# Interface mutations in an antibody Fv designed against a winged helix-turn-helix regulator

The target was a bacterial winged helix-turn-helix transcriptional regulator, or possibly one domain of it. The site was largely helical, with contributions from strands and loops.

Target sequence: MSTKNREKVIRQFHRQAPLFSALGDPSRIDLLMKLSDGKLHSITELTEGTSVSRQAVTKHLRILEDASLIRGIRKGRESLFRIEPRSLDEAKYTLDEISRQWDQALSRLKAFVEE

Starting Fv: VH: QVQLVQSGAEVKKPGSSVKVSCKASGYTSNFYVLHWVRQAPGQGLEWIGYIYLGGDIIEYNQKFKDKATITADESTNTAYMELSSLRSEDTAVYYCARLPSFAAYWGQGTLVTVSS VL: DIQMTQSPSTLSASVGDRVTITCSASSSVKYLHWYQQKPGKAPKLLIYTADNLASGVPARFSGSGSGTEFTLTISSLQPDDFATYYCHQDYSPPDTFGQGTKVEVK

Modelled complex:
Amino acid sequence: MSTKNREKVIRQFHRQAPLFSALGDPSRIDLLMKLSDGKLHSITELTEGTSVSRQAVTKHLRILEDASLIRGIRKGRESLFRIEPRSLDEAKYTLDEISRQWDQALSRLKAFVEE
Amino acid sequence: QVQLVQSGAEVKKPGSSVKVSCKASGYTSNFYVLHWVRQAPGQGLEWIGYIYLGGDIIEYNQKFKDKATITADESTNTAYMELSSLRSEDTAVYYCARLPSFAAYWGQGTLVTVSS
Amino acid sequence: DIQMTQSPSTLSASVGDRVTITCSASSSVKYLHWYQQKPGKAPKLLIYTADNLASGVPARFSGSGSGTEFTLTISSLQPDDFATYYCHQDYSPPDTFGQGTKVEVK
């Protein structure tokens, strides 16, 4: 792998740090799982069956939206939300590239140790 | 190495339909998002929509909602786009693409010519 | 829909010239990308997210801007750079492209 490609992957991973920070909360993961059907959901619907207040759910949704993991759509007075799969796809691709570089490093170490 | 390989050029009559394929090759995992983009002769690029293969999410540009149908077969890593009720203004090169913000891969394009 | 307007539509330039292309969005966007396209070929990514140089792209290409105004700069035009350039936003659906800027030999 070229040094320039490695630097691009690392820079992209740093740029994605807010996305990974947003994923680092169980309540936000639960909200993302509710949104995984790809349909529009209201804050009221997303709050149903949770132990947290509507205000807490709203705060979590803002964090997810700021990280581009979901998209908010205004319909009249109502705010609706849907998953944004393109950002998650980018994150998965970045993780796959980092994992591949790690596997290459481990393969080199294995070959060295097993001489 | 990731490649997107599209089906060959098509010549169609007005009123007919066409189905363009886009196969990912040289890769051991599925793409999660594949986009379709068209370019009419001498014109710019127009986004048609995408499919998220892992989650069965499809989003269309409203302009193409009644023209294009995007589908996929995860078992073959192949996305499809069917264009219906073809008209001469549908003549264009149709691209499939993986368009994440830092990495992009484009198919070679499929020329669809609609002539009477 | 976010309209992307490029300026100029056509640009005549000589090898060695500094070339600047602008892209104006009808509302603020976080994600703006630049592509190069040559006749008969698929677009090629040059710049992603306003100012990040894509892999394999020469350092003479650079991007800048935020919000609604973005620029692509070629610091010293080379023969390989005569092509059409497009900006692309993927921040707000639907994705939209600028109408293109053709850079041609003077």

Structures and binding outcomes alike came from computational prediction, not laboratory measurement. Numbering runs sequentially along each chain and follows no antibody scheme. Binder residues are marked VH or VL, and all others belong to the target.

In the starting model, VH Val33 and VH Tyr50 lay against Pro85 and Arg86, while the third hypervariable loop of VH (CDR-H3) met the helix bearing Asp89, Glu90 and Tyr93. Salt bridges joined VH Glu59 to Arg71 and Arg82, and VL Asp95 to Arg86. Each round was built on, and compared with, the best design so far, termed the working design.

## 1. VH Arg98→Tyr and VH Ser101→Ala

The net prediction for VH Arg98→Tyr with VH Ser101→Ala was essentially unaffected binding. The tyrosine replaced a salt bridge to Asp89 with a hydrogen bond and still touched Tyr93. The alanine rested against Glu90 without the serine's hydrogen bonds, and VL Asp90 came close to the like-charged Glu90. Neither mutation was kept.

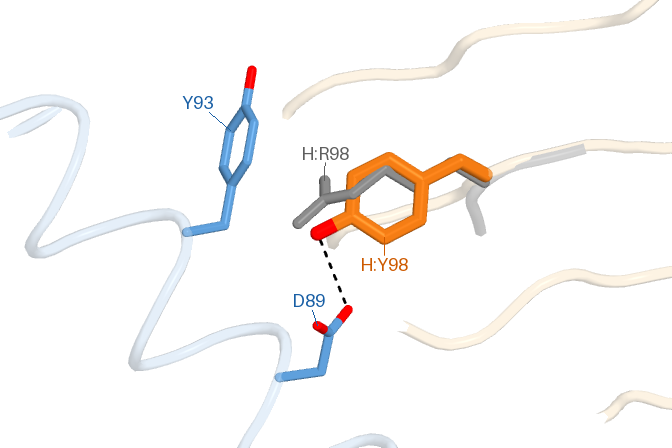
VH Arg98→Tyr beside Asp89 and Tyr93, with the old side chain in gray, the new one in orange and target residues in blue. Each close-up shows one of several predicted models, with close polar atoms joined by dashes; the text goes by what most predictions agree on, which may be fewer bonds.

## 2. VH Pro100→Leu

Where VH Pro100→Leu was made, predicted affinity climbed. Proline had contacted only Glu90, whereas leucine spanned Asp89, Glu90 and Tyr93. The VH Val33 backbone also gained a hydrogen bond to Asp89, although VH Tyr50 lost its bond to Arg82 and VH Phe102 left Thr94. The larger aliphatic side chain probably covered the helix face more fully. This variant became the working design.

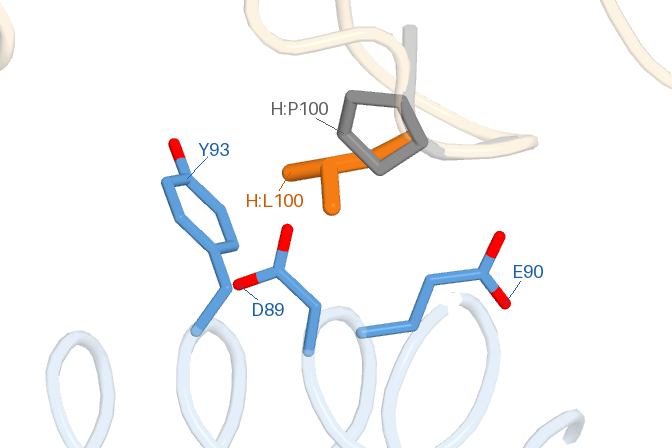
VH Pro100→Leu with target Asp89, Glu90 and Tyr93.

## 3. VH Arg98→Asp

Bearing VH Arg98→Asp, the Fv was predicted to bind far less strongly. The arginine had paired with Asp89 and leaned on Tyr93, but the variant could not be placed reliably on the target. Exchanging a salt bridge for repulsion between carboxylates was a likely cause. The mutation was discarded.

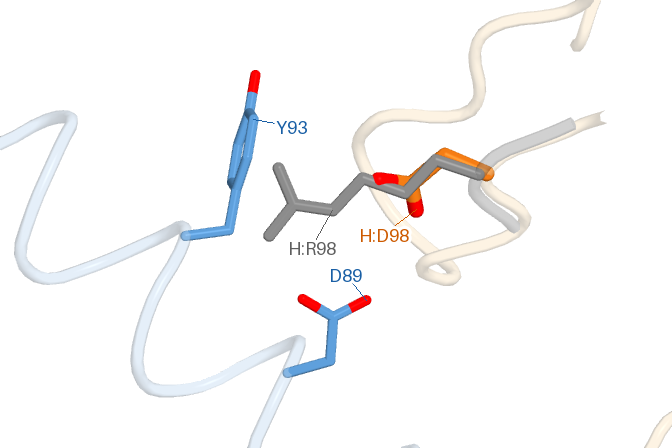
VH Arg98→Asp overlaid on the earlier design's pose, with target Asp89 and Tyr93.

## 4. VH Tyr32→Glu and VH Tyr105→Ile

For VH Tyr32→Glu with VH Tyr105→Ile, the computed result was little change in binding. VH Tyr32 had only grazed Asp89 and Lys92; the glutamate lay against both and made a backbone hydrogen bond with Asp89. The isoleucine gave up the packing and hydrogen bond of VH Tyr105 with Tyr93. Gain and loss may have cancelled, and the working design stood.

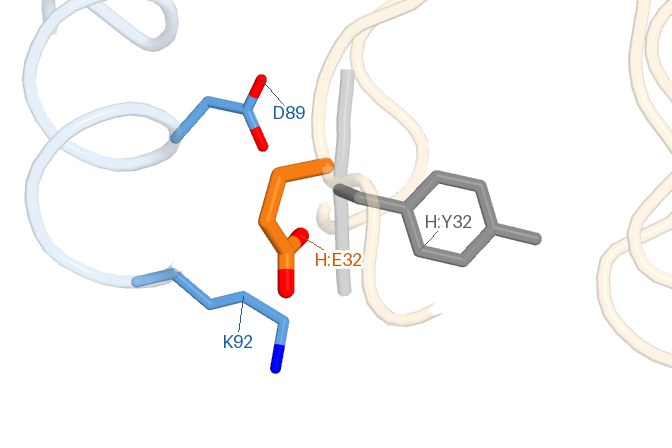
VH Tyr32→Glu with target Asp89 and Lys92.

## 5. VH Tyr50→Phe

Where VH Tyr50→Phe was introduced, modelled affinity was preserved. Either ring sat against Pro85 and Arg86. The hydroxyl, which no longer bonded to Arg82 in the working design, therefore appeared dispensable. The mutation was not carried forward.

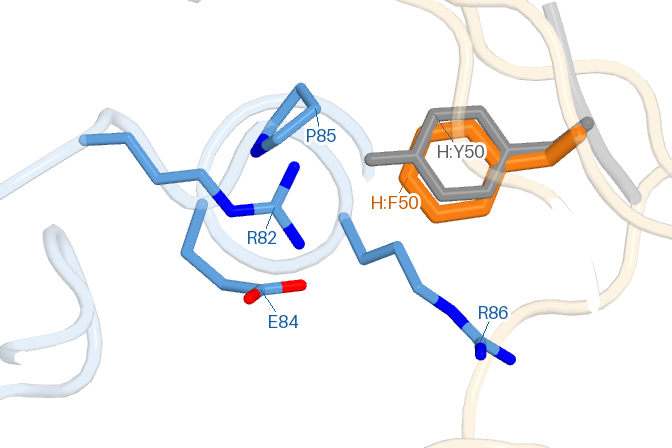
VH Tyr50→Phe with target Arg82, Glu84, Pro85 and Arg86.

## 6. VH Ser101→Arg and VL Pro93→Ser

Carrying VH Ser101→Arg and VL Pro93→Ser, the Fv was expected to bind with about the same strength. The arginine kept the backbone hydrogen bond to Glu90, formed a salt bridge with it and hydrogen-bonded to Ser87. The new VL serine only brushed Arg71, against which proline had packed. That loss, or the cost of immobilizing a long side chain, may have offset the added bonds. Neither mutation was adopted.

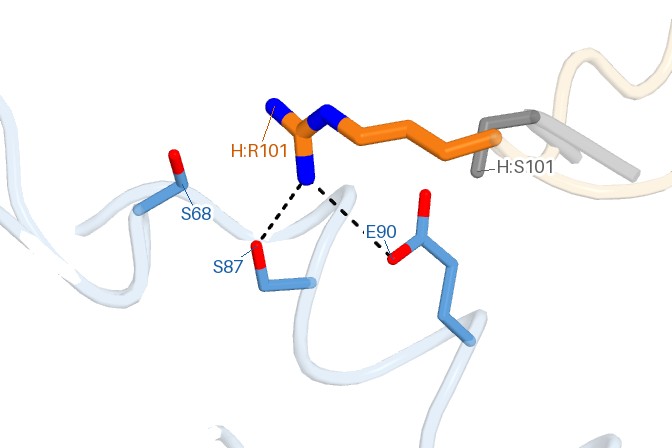
VH Ser101→Arg with target Ser68, Ser87 and Glu90.

## 7. VH Val33→Ile and VH Tyr105→Arg

Taken together, VH Val33→Ile and VH Tyr105→Arg left predicted binding about level. Isoleucine covered Pro85, Arg86 and Asp89 as valine had, but lacked the backbone hydrogen bond to Asp89. The arginine did not take over the tyrosine's hold on Tyr93. VH Arg98 also lost contact with Tyr93, and VH Leu100 with Asp89. The contacts did not explain why these losses were tolerated. The working design was retained.

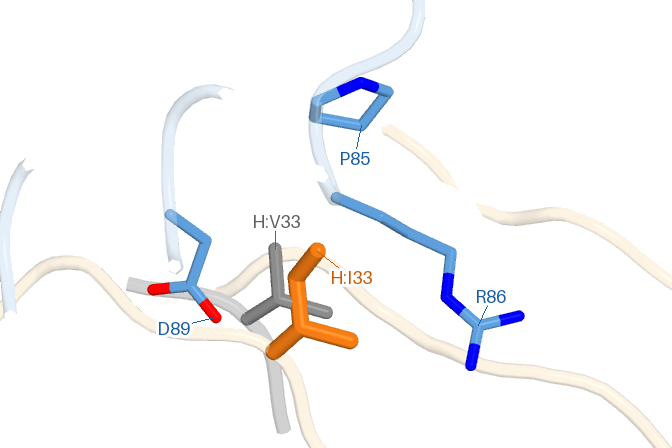
VH Val33→Ile with target Pro85, Arg86 and Asp89.

## 8. VH Phe31→Trp and VH Leu100→Ile

With VH Phe31→Trp and VH Leu100→Ile in place, computed affinity held steady. Tryptophan stayed against Lys92 without the earlier backbone hydrogen bond, and isoleucine, like leucine, spanned Asp89, Glu90 and Tyr93. VH Ser101 lost its backbone bond to Glu90, while VL Leu53 gained one to Lys8 and VH Ala103 met Tyr93, apparently an even exchange. Neither mutation was kept.

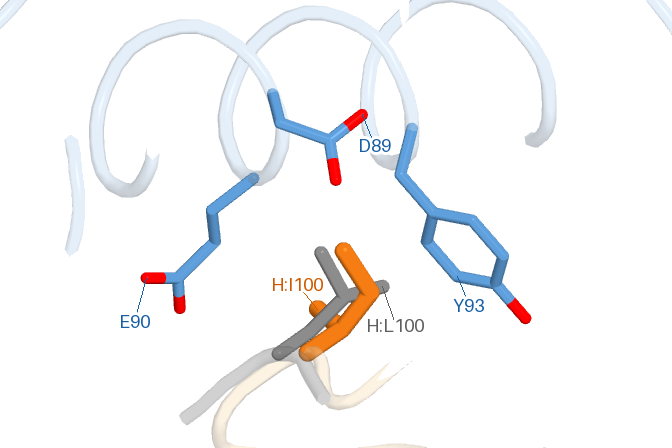
VH Leu100→Ile with target Asp89, Glu90 and Tyr93.

## 9. VH Tyr50→Phe and VL Ser55→Phe

Bearing VH Tyr50→Phe and VL Ser55→Phe, the Fv bound with roughly unchanged predicted strength. VH Phe50 again maintained the contacts with Pro85 and Arg86. VL Phe55 settled against Asn5, where serine had only skimmed Asn5 and Lys8, suggesting that extra bulk there offered little. The working design stayed the same.

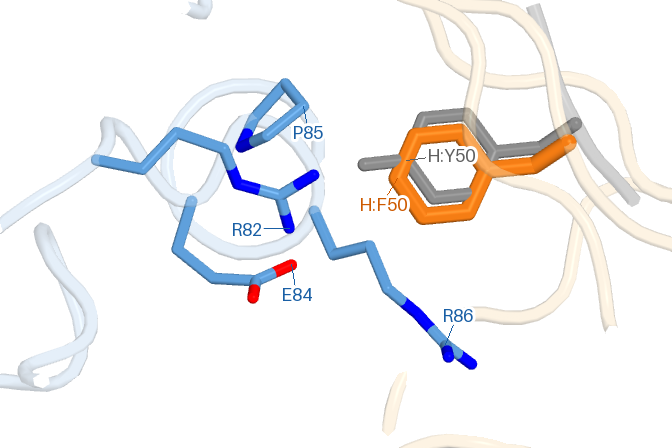
VH Tyr50→Phe alongside target Arg82, Glu84, Pro85 and Arg86.

## 10. VH Leu99→Glu and VH Ser101→Thr

The net prediction for VH Leu99→Glu with VH Ser101→Thr was much poorer binding. Threonine kept the serine's hydrogen bonds to Glu90. Leucine had scarcely reached Arg86, and glutamate found no stable partner. However, Arg86 lost its contact with VH Val33 and a salt bridge to VL Asp90. A poorly accommodated charge at VH 99 may have disturbed these neighbours, although the mutations were not tested separately. Both were rejected.

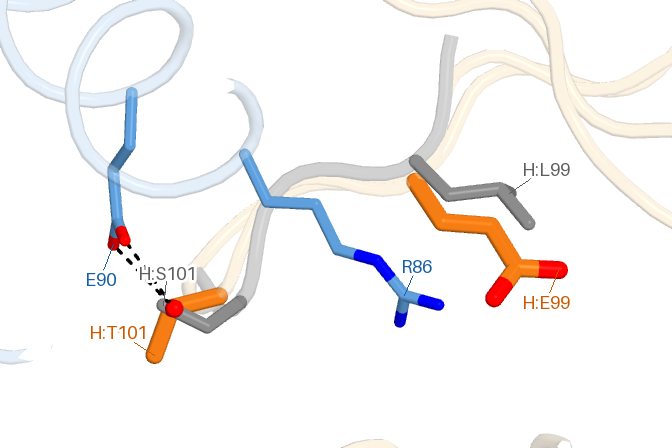
VH Ser101→Thr and VH Leu99→Glu with target Arg86 and Glu90.

## 11. VH Phe31→Glu and VL Asn52→Ser

Where VH Phe31→Glu and VL Asn52→Ser were made, predicted affinity was maintained. Glutamate kept the backbone hydrogen bond to Lys92 and traded aromatic packing on that lysine for a salt bridge, perhaps of similar worth. The serine lost the asparagine's marginal contact with Arg15, and VH Arg98 moved off Tyr93. The pair was not carried forward.

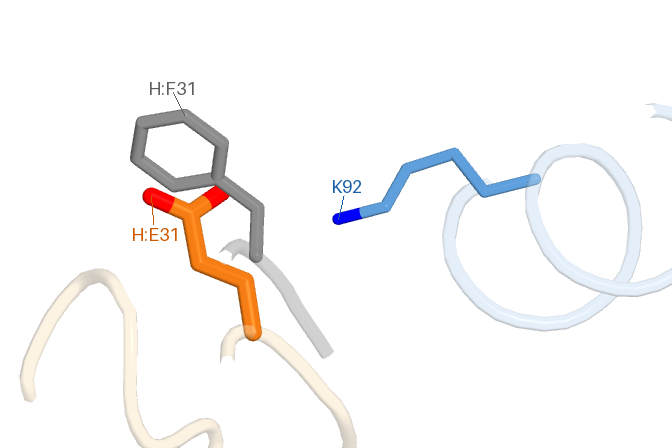
VH Phe31→Glu with target Lys92.

## 12. VH Tyr32→Phe and VH Arg98→Ile

Carrying VH Tyr32→Phe and VH Arg98→Ile, the Fv was modelled as binding less strongly. Either ring at VH 32 made only glancing contact. Isoleucine lost the arginine's interactions with Asp89 and Tyr93, although VH Tyr27 now reached Tyr93. Loss of the salt bridge to Asp89 seemed the likelier cause, but was not isolated. The working design stood.

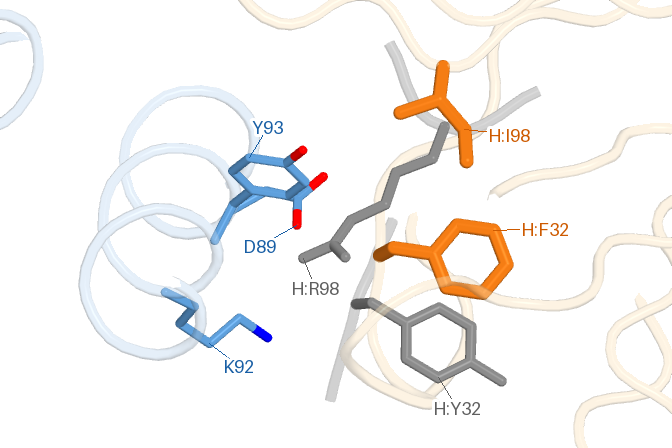
VH Arg98→Ile and VH Tyr32→Phe with target Asp89, Lys92 and Tyr93.

## 13. VH Val33→Pro and VH Leu100→Val

For VH Val33→Pro with VH Leu100→Val, the computed result was far poorer binding. The original residues had together covered Pro85, Arg86, Asp89, Glu90 and Tyr93; the variant yielded no trustworthy binding geometry. Proline lacks the amide hydrogen needed to donate a backbone bond to Asp89, and valine is shorter than leucine, so either mutation could have contributed. Both were discarded.

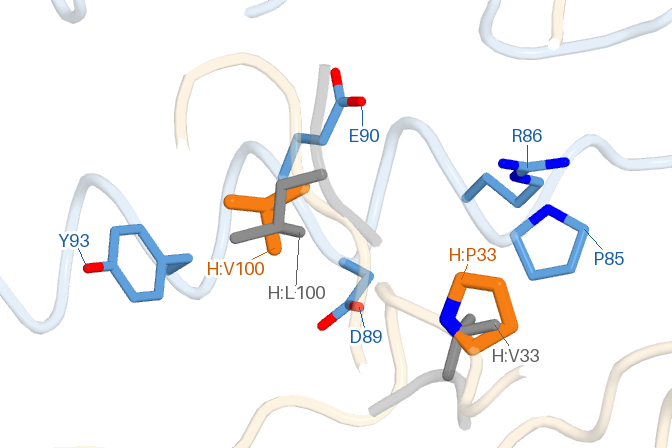
VH Val33→Pro and VH Leu100→Val overlaid on the earlier design's pose, with target Pro85, Arg86, Asp89, Glu90 and Tyr93.

## 14. VH Arg98→Thr and VL Tyr48→Leu

Where VH Arg98→Thr and VL Tyr48→Leu were combined, predicted affinity fell. Threonine, probably too short to reach Asp89, kept none of the arginine's contacts. In the VL framework, leucine lost the tyrosine's faint contact with Gln12 and Arg15. New interactions of VH Ala103 with Tyr93 and VL Asp51 with Arg15 apparently did not compensate. Neither mutation was kept.

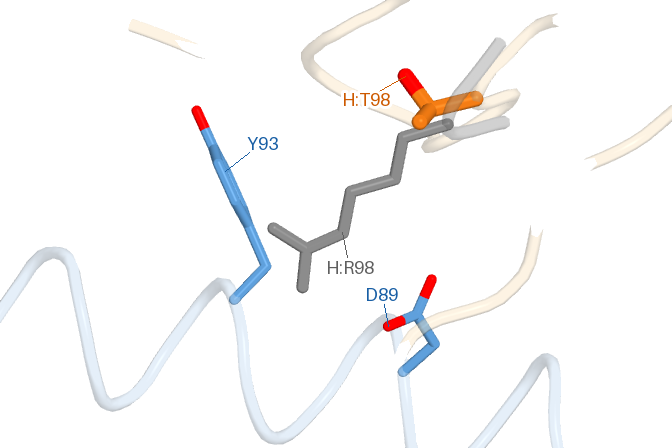
VH Arg98→Thr with target Asp89 and Tyr93.

## 15. VH Phe102→Met and VL Tyr48→Glu

Bearing VH Phe102→Met and VL Tyr48→Glu, the Fv was predicted to bind more strongly. Methionine kept the phenylalanine's contacts with Gln12 and Tyr93, left Glu90 and reached Val9. Glutamate formed a salt bridge with Arg15, which tyrosine had only grazed. VH Ala103 met Tyr93 as VH Arg98 left it, and VL Leu53 gained a backbone hydrogen bond to Lys8. Flexible packing and charge pairing may both have improved the fit to the target's N-terminal helix. The pair entered the working design.

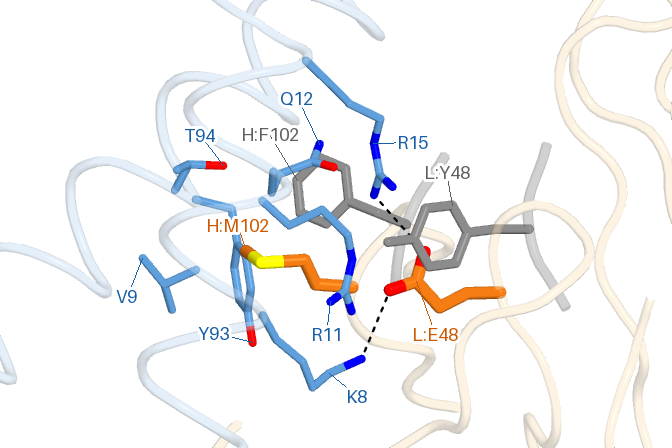
VH Phe102→Met and VL Tyr48→Glu with target residues including Val9, Gln12, Arg15 and Tyr93.

## 16. VH Phe31→Trp and VH Tyr52→Leu

The net prediction for VH Phe31→Trp with VH Tyr52→Leu was improved binding. In the current working design, VH Phe31 only brushed Asp89 and Lys92, whereas the larger indole lay against Leu88 and Asp89. Leucine replaced tyrosine against Pro85. VH Glu59 lost its salt bridge to Arg82, and VH Leu100 its contact with Asp89. Because the same tryptophan had featured in a neutral pair in round 8, the gain may have reflected its new surroundings, the leucine, or both. Both mutations were kept.

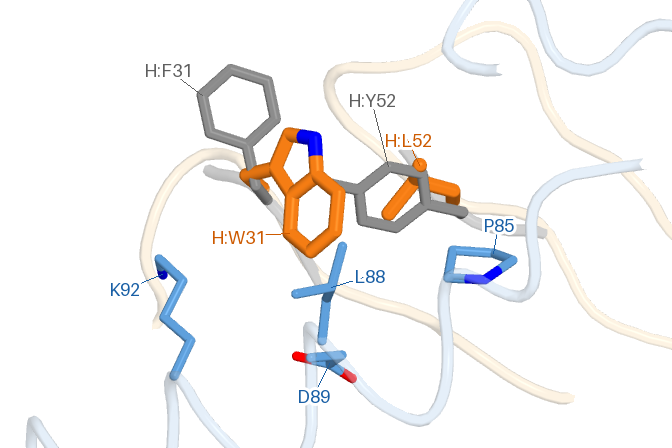
VH Phe31→Trp and VH Tyr52→Leu with target Pro85, Leu88, Asp89 and Lys92.

## The final design and the target's preferences

The best design combined VH Phe31→Trp, VH Tyr52→Leu, VH Pro100→Leu, VH Phe102→Met and VL Tyr48→Glu. Its predicted binding was far better than that of the starting Fv, and its interface was modelled with moderate confidence.

Final Fv: VH: QVQLVQSGAEVKKPGSSVKVSCKASGYTSNWYVLHWVRQAPGQGLEWIGYILLGGDIIEYNQKFKDKATITADESTNTAYMELSSLRSEDTAVYYCARLLSMAAYWGQGTLVTVSS VL: DIQMTQSPSTLSASVGDRVTITCSASSSVKYLHWYQQKPGKAPKLLIETADNLASGVPARFSGSGSGTEFTLTISSLQPDDFATYYCHQDYSPPDTFGQGTKVEVK

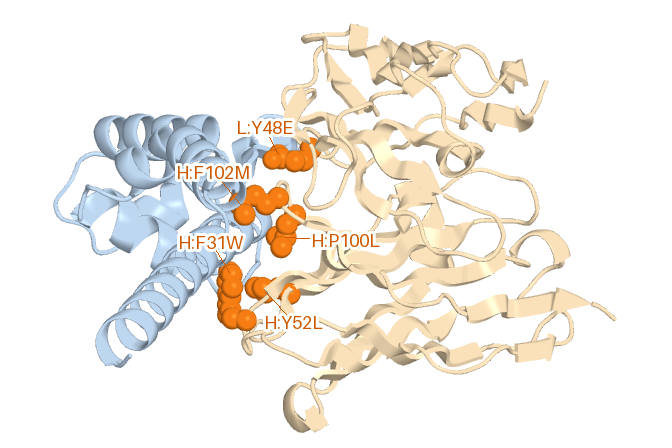
The whole final complex, with the target in pale blue, the binder in pale orange and side chains that differ from the start as orange spheres.

The predictions favored close coverage of the helix from Pro85 to Tyr93, with polar partners for its charged residues. VH 98 appeared to need a long side chain able to bond with Asp89: arginine served, and tyrosine was tolerated in one pairing. VH 100 favored a large aliphatic residue against Glu90 and Tyr93, with leucine providing the only gain traced to a single mutation. Nonpolar surfaces at VH 31, 33, 50 and 52 covered the stretch from Pro85 to Asp89, while VL Asp95 paired with Arg86 and VH Glu59 with Arg71. Toward the N-terminal helix, the favored combination was a flexible hydrophobic residue at VH 102 and an acid at VL 48 facing Arg15.

Substitutions at VH 32, 101 and 105 could be tolerated, but extra contacts did not reliably raise predicted affinity. The predictions argued most directly against aspartate at VH 98 and, from paired mutations, against isoleucine or threonine there. They also disfavored proline at VH 33 combined with valine at VH 100, and glutamate at VH 99 combined with threonine at VH 101.